# A helical minibinder against a SpoU methyltransferase

## The starting interface

The starting design is a 67-residue minibinder that lays two helices and their connecting loop against a Bacteroidales tRNA/rRNA methyltransferase of the SpoU family.

Target sequence: MPIEKTSILEMNRLTTEEYHSAPKVPLTILLDNVRSMHNVGSIFRTADAFRLEELLLVGITGCPPHPLIHKTAIGAEEAVPWRHLDSAIEFLEQCRAAGRTILALEQTHQSIPLGNQPALDDRGAVLIVGNEVHGISDEVIQYADYCLEIPQYGTKHSLNVSVATGIAIYDLCTPYLEMQHSLT

Starting design: GPEDLSDEELREAIDELNDQLWLRSRAEGITPDSLAAYEAYERHNDGELSRDEMIALYYQIEAVLAQ

Folding the sequences together gives this model.
């Protein structure tokens, strides 16, 4: 039998309104001063694909509506809930008080390889991702319960932030989503 | 001016101007000139610009901010 590609008509995707009312994967992505509008839009699209609960756009992180966010998000920015924060600190203090796991996608002396963090559960988690040049700000990184790194074996020290975020979202969300599917 | 800056100083100066552009756009909206500046900034953020192109971007953002 030849390999057959799935047609667009066979794919049952949520409408924007269905996304808004659907149960969400309890993962919030916090964008700490992400300057590139293309990176913001790409993260929106990934968040949509995994039905994430929220994006937090902190500081100078670009916000919808913006044409360059739309260019990579392709409308996902209308489905995925988001809000802008001038500072992440109050939110992160609330996460800590609520017992939500705080994860930072950052290479640090304390970092562990992606995949070795605690499994995502219904209490939820926050994944912090940082500025393309400076990474996660010094004050914000101190809130992380775990710093996650994607080990590099090539010539570069790091990945584009939207790519790294996509890899992390996949790793965090897939076991959770598969467990949800198996319970139905 | 930007011709006197090291490459690292020039990159930082462009990032600071882009932050000002973001604040301006948040307050006043996006114009055709500011959109063009954002498009050029994306290439800068990707590391695609030569020094001469970075200097041109610096003046491009400055001109938008002067409007």
């Amino acid at each position: 039998m030849p390999i057959e590609k799935t047609s667009i008509l066979e794919m049952n995707r949520l409408t924007t309104e269905e996304y808004h009312s659907a149960p969400k994967v309890p993962l919030t992505i916090l964008l700490d001063n992400v300057r590139s509008m293309h990176n913001v839009g790409s993260i929106f699209r990934t968040a949509d694909a995994f039905r994430l609960e929220e994006l937090l756009l902190v500081g100078i992180t670009g916000c919808p509506p913006h044409p360059l966010i739309h260019k990579t998000a392709i409308g996902a920015e209308e489905a995925v809930p988001w809000r802008h924060l001038d500072s992440a600190i109050e939110f992160l203090e609330q996460c800590r008080a609520a017992g939500r796991t705080i994860l930072a996608l950052e290479q640090t002396h304390q970092s562990i390889p992606l995949g070795n963090q605690p499994a995502l559960d219904d209490r939820g988690a926050v994944l912090i991702v940082g500025n393309e040049v400076h990474g996660i700000s010094d004050e914000v990184i101190q809130y992380a319960d775990y710093c996650l790194e994607i080990p590099q074996y090539g010539t570069k020290h790091s990945l584009n932030v939207s790519v790294a975020t996509g890899i992390a979202i996949y790793d965090l969300c897939t076991p959770y989503l598969e467990m949800q599917h198996s319970l139905t | 001016g930007p011709e006197d800056l090291s490459d690292e100083e020039l990159r930082e100066a462009i990032d600071e101007l882009n932050d000002q552009l973001w604040l301006r756009s948040r307050a006043e909206g996006i114009t055709p000139d500011s959109l063009a500046a954002y498009e050029a900034y994306e290439r800068h953020n990707d590391g695609e610009l030569s020094r001469d192109e970075m200097i041109a971007l610096y003046y491009q953002i400055e001109a938008v901010l002067a409007q």

On binder helix 1, Asp15 and Asp19 form salt bridges with target Arg35, Trp22 lies against target Ile60 and His84, and Arg26 also meets His84. The binder's loop brings Ile30 to target His66. From helix 2, Leu35, Tyr38 and Glu39 cover target Met37, His66, Pro67 and Leu68, while Glu42 hydrogen-bonds to target Ser36 and the Met37 backbone.

All structures and binding effects here are computed, not measured. Each round makes substitutions in the template, meaning the best design so far, and is compared with it.

## Acidic side chains near target Arg35 and Ser36

Round 1 makes E42Y in helix 2, and predicted engagement of the target falls. Glu42 nestles against target Ser36, Met37 and His38, where its carboxylate can accept a hydrogen bond from the backbone. Tyrosine keeps only the His38 contact, and binder Trp22 shifts from target His84 toward Met37, Cys63 and His66. The lost hydrogen bonds are the likeliest cost, and Glu42 stays.

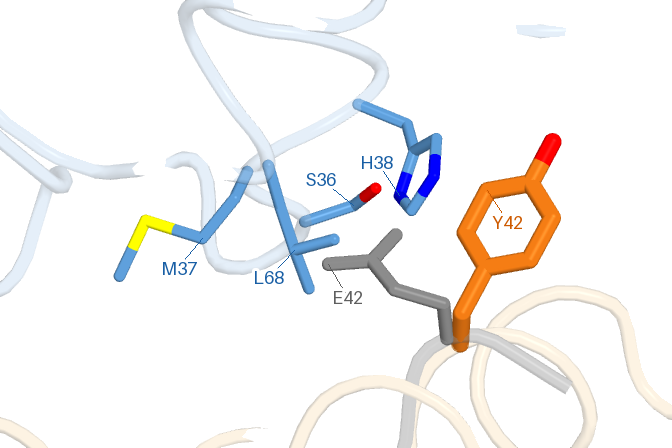
E42Y beside target Ser36, Met37, His38 and Leu68, with the old side chain gray, the new one orange and target residues blue. Throughout, dashed lines are the polar contacts of just the one model drawn; some don't hold up in repeat predictions, and the text doesn't count them.

In round 2, D19E in helix 1 yields a looser predicted binder. Glutamate preserves both the salt bridge to target Arg35 and the contact with Ile60. Nearby, however, binder Tyr41 loses Arg35, Tyr38 loses Met37, and Trp22 trades His84 for Met37. The extra methylene may disturb the surrounding fit even though the charge is unchanged. The template keeps Asp19.

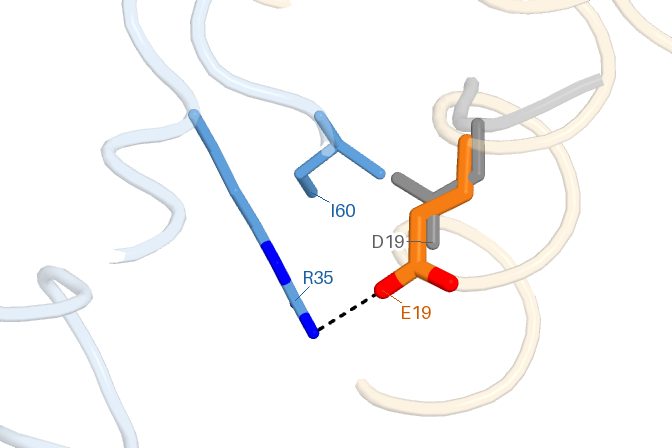
D19E with target Arg35 and Ile60.

## Helix 2 and the loop facing target His66

The Y38H variant of round 3, altered in helix 2, is predicted to bind far better. Tyr38 rests against target Met37 and His66, whereas the smaller histidine only grazes His66 and Leu68. Binder Trp22 leaves target His84 and settles against Met37, Cys63 and His66, while binder Asn45 loosens from Glu132. A smaller ring plausibly makes room for the tryptophan, although a similar shift in round 1 did not offset the loss of Glu42. Y38H enters the template.

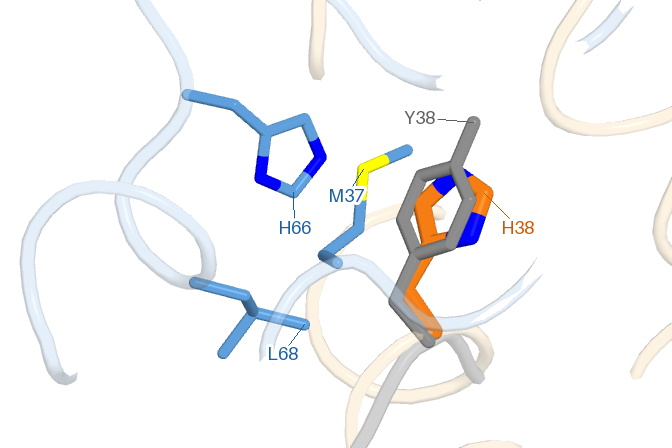
Y38H with target Met37, His66 and Leu68.

Round 4 combines R26K/I30N/L35I, spanning helix 1, the loop and helix 2, and modelled engagement drops sharply. In the template, Arg26 hydrogen-bonds to target His84 and the Gly59 backbone, Ile30 touches His66, and Leu35 covers Pro67 and Leu68. Lysine has fewer hydrogen-bonding options, asparagine is polar, and isoleucine branches closer to the backbone. The variant cannot be placed reliably on the target, so no single cause can be identified, and the set is dropped.

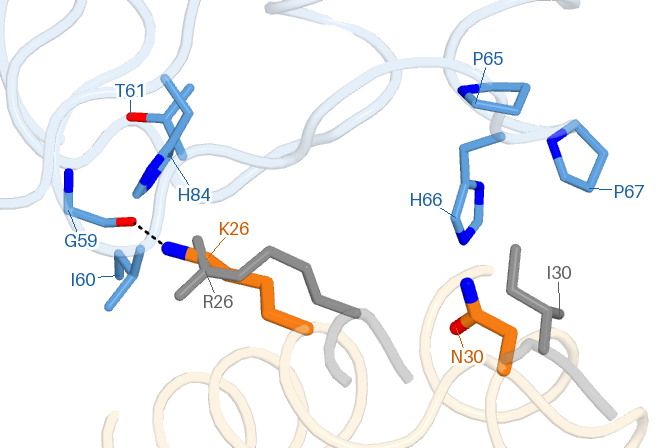
R26K/I30N near target Gly59, Ile60, His66, Pro67 and His84.

In round 5, I30K/E39L/E42M, in the loop and helix 2, gives a much looser predicted binder. It puts a charge where Ile30 meets target His66, makes the neighbor of Leu68 nonpolar, and removes the carboxylate that bonds to Ser36 and Met37. That last loss echoes round 1, but the binding arrangement is too uncertain to apportion the effect. None of these substitutions is kept.

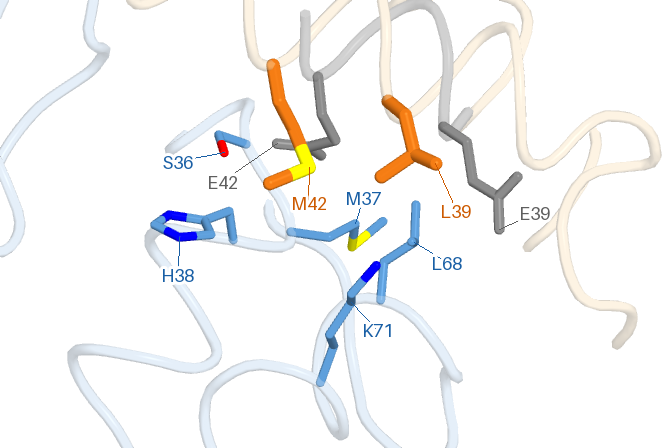
E42M/E39L near target Ser36, Met37, His38, Leu68 and Lys71.

## The rim and the outward-facing positions

The A40R/H44F/N45H variant of round 6, changed along helix 2, is expected to bind better. Positions 40 and 44 have no lasting contact with the target before or after. Asn45 only brushes target Ser36, Asn39 and Glu132, whereas histidine sits firmly against Ser36 and Glu132. A broader polar ring may suit this polar rim, though the other substitutions could act through the binder's own structure. All three are carried forward.

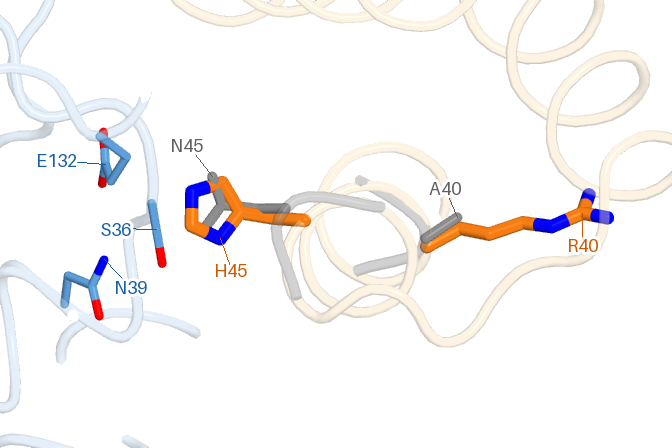
N45H/A40R with target Ser36, Asn39 and Glu132.

Round 7 makes E28R at the end of helix 1, and predicted engagement is comparable to the template's. Neither side chain engages the target persistently, which probably explains why reversing the charge matters so little. Glu28 is retained.

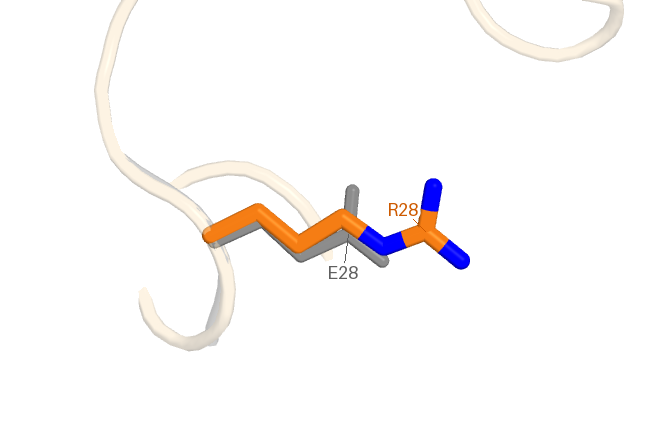
E28R, with no target residue near enough to be drawn.

In round 8, D19E/E39D/D46E, spread over both helices, yields a much looser binder in the model. Glu19 keeps the salt bridge and the contact with target Ile60, though it lies less snugly against Arg35. Asp39 still meets target Leu68, and position 46 stays out of the interface. D19E is already unfavorable in round 2, but these small contact changes do not explain so large a drop. The template stands.

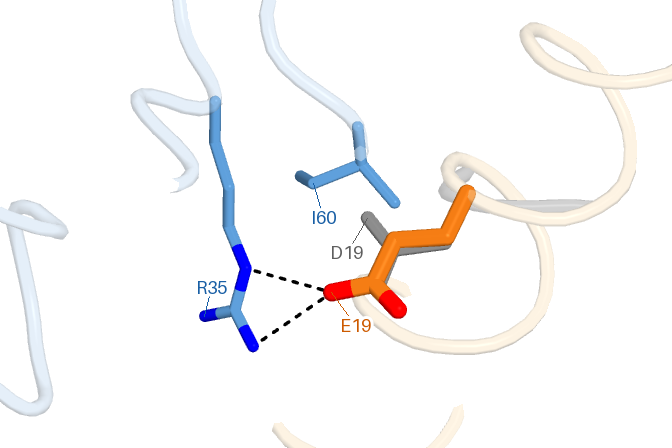
D19E, one of this round's substitutions, with target Arg35 and Ile60.

The E39S variant of round 9 is predicted to bind about as well as the template. The short serine in helix 2 scarcely reaches target Leu68, against which Glu39 lies. Neither that contact nor the negative charge appears to contribute much. With no clear gain, Glu39 remains.

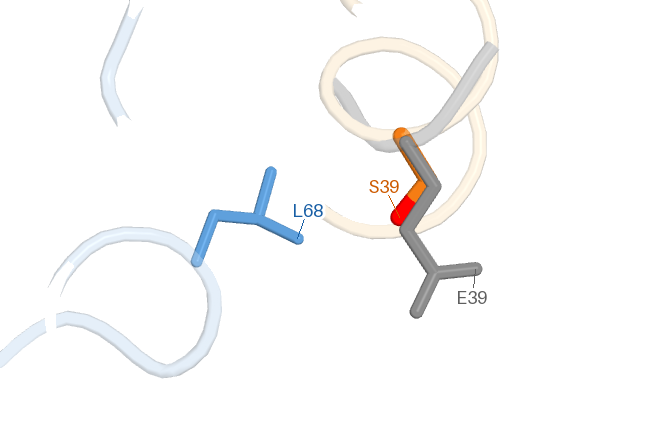
E39S with target Leu68.

## The helix faces over target Ile60, Met37 and His66

Round 10 introduces L23F in helix 1 with L35E/E42R in helix 2, and computed engagement is greatly reduced. Phenylalanine adds bulk where Leu23 touches target Ile60, and glutamate brings charge to the nonpolar Pro67 and Leu68. Arginine cannot accept the hydrogen bonds that a carboxylate can at Ser36 and Met37. Any of these could be responsible, since no dependable complex emerges, and all are discarded.

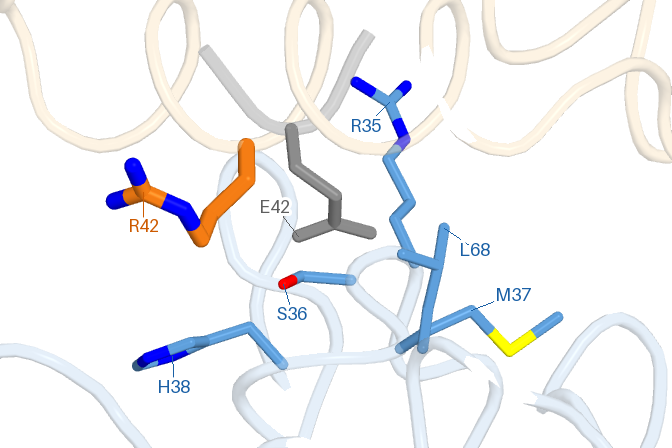
E42R near target Arg35, Ser36, Met37, His38 and Leu68.

In round 11, H38F in helix 2 yields a tighter predicted binder. In the current template binder His38 rests against target His66, and phenylalanine does the same, so the contacts alone do not explain the gain. A nonpolar ring may be easier to bury here, and without tyrosine's hydroxyl it may still leave room for binder Trp22. Phe38 joins the template.

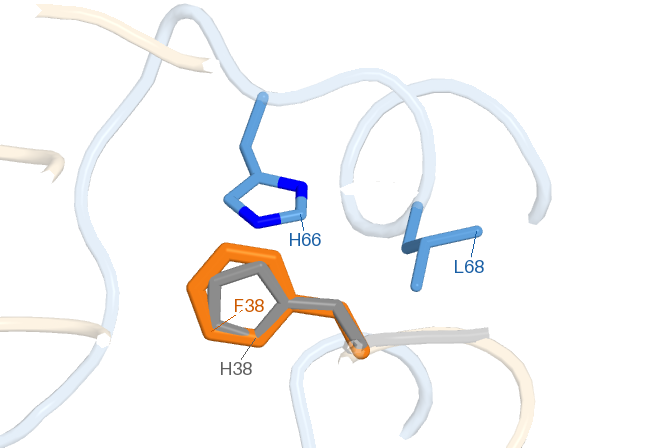
H38F with target His66 and Leu68.

The R26L variant of round 12 is predicted to bind far worse. From helix 1, Arg26 lies along target His84 and hydrogen-bonds to both that residue and the Gly59 backbone. Leucine is shorter, has no side-chain donor, and makes no sustained target contact. This isolated change suggests that the site needs both reach and hydrogen bonding, and Arg26 stays.

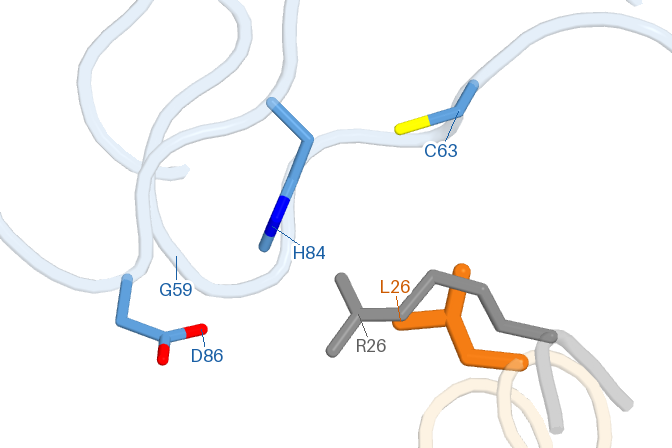
R26L with target Gly59, Cys63, His84 and Asp86.

Round 13 makes L23I in helix 1, leaving modelled engagement about level with the template's. Leu23 sits against target Ile60, which isoleucine only skims. The closeness of this contact seems to matter little, perhaps because binder Asp19 and Trp22 also cover Ile60. Leu23 is kept.

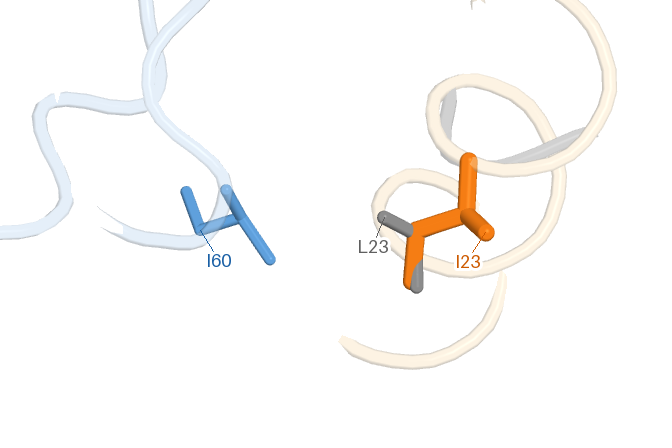
L23I with target Ile60.

In round 14, F38W in helix 2 produces a much looser predicted binder. The larger ring keeps target His66 and extends onto Met37. Binder Trp22 gives up Met37 and Gly62 for Gly59, Thr61 and His84, and binder Asp19 fits less closely against Arg35. The arrangement recalls the starting design, suggesting that tyrosine and tryptophan at position 38 both crowd Trp22 away from Met37. Phe38 remains.

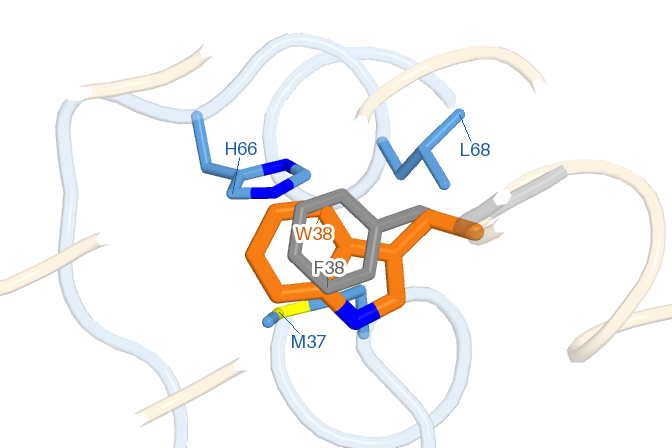
F38W with target Met37, His66 and Leu68.

The D19E/E39I/Y41A variant of round 15, changed in both helices, is expected to bind far worse. Glu19 keeps target Ile60 but loses the salt bridge to Arg35, Ile39 still meets Leu68, and alanine removes Tyr41's faint contact with Arg35. Binder Arg26 loses its bond to the Gly59 backbone, and His45 leaves Glu132. New contacts, from binder Ile30 to target Pro67 and from Glu42 to Leu68 and the His38 backbone, apparently do not compensate. The effect cannot be assigned to one substitution, and the set is dropped.

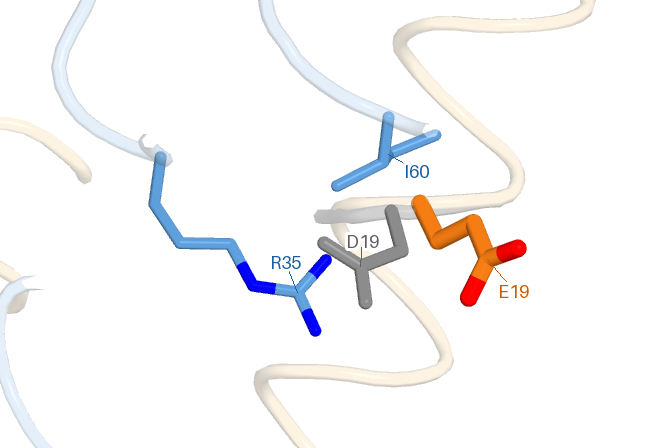
D19E, as modelled in this combination, with target Arg35 and Ile60.

## The whole interface

The best design is the template from round 11, which differs from the start by Y38F/A40R/H44F/N45H. Its interface is confidently modelled, and it is predicted to bind far better than the starting design.

Final design: GPEDLSDEELREAIDELNDQLWLRSRAEGITPDSLAAFERYERFHDGELSRDEMIALYYQIEAVLAQ

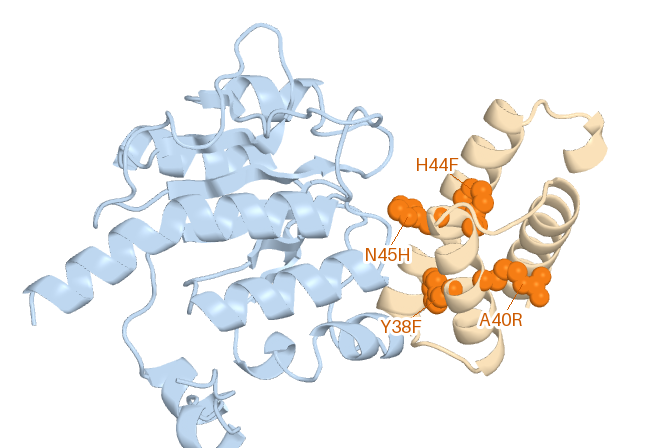
The final complex, with the target pale blue, the binder pale orange and side chains that differ from the start shown as orange spheres.

The predictions favor a compact aromatic center held by well-placed polar groups. Binder Trp22 lies among target Met37, Ile60, Gly62, Cys63 and His66 and hydrogen-bonds to the Ile60 backbone. Beside it, position 38 does best with phenylalanine, followed by histidine. Around this center, the models prefer Arg26 for target Gly59 and His84, Glu42 for Ser36 and Met37, and the short Asp19 for Arg35.

Binder Asp15 also pairs with Arg35, Ile30 and Leu35 cover target His66 to Leu68, and His45 meets Ser36 and Glu132, but none of these is tested alone. Position 23 tolerates isoleucine, position 28 arginine and position 39 serine. The predictions argue against tyrosine or tryptophan at position 38, against lengthening Asp19, and against exchanging the hydrogen bonds of Arg26 or Glu42 for hydrophobic bulk.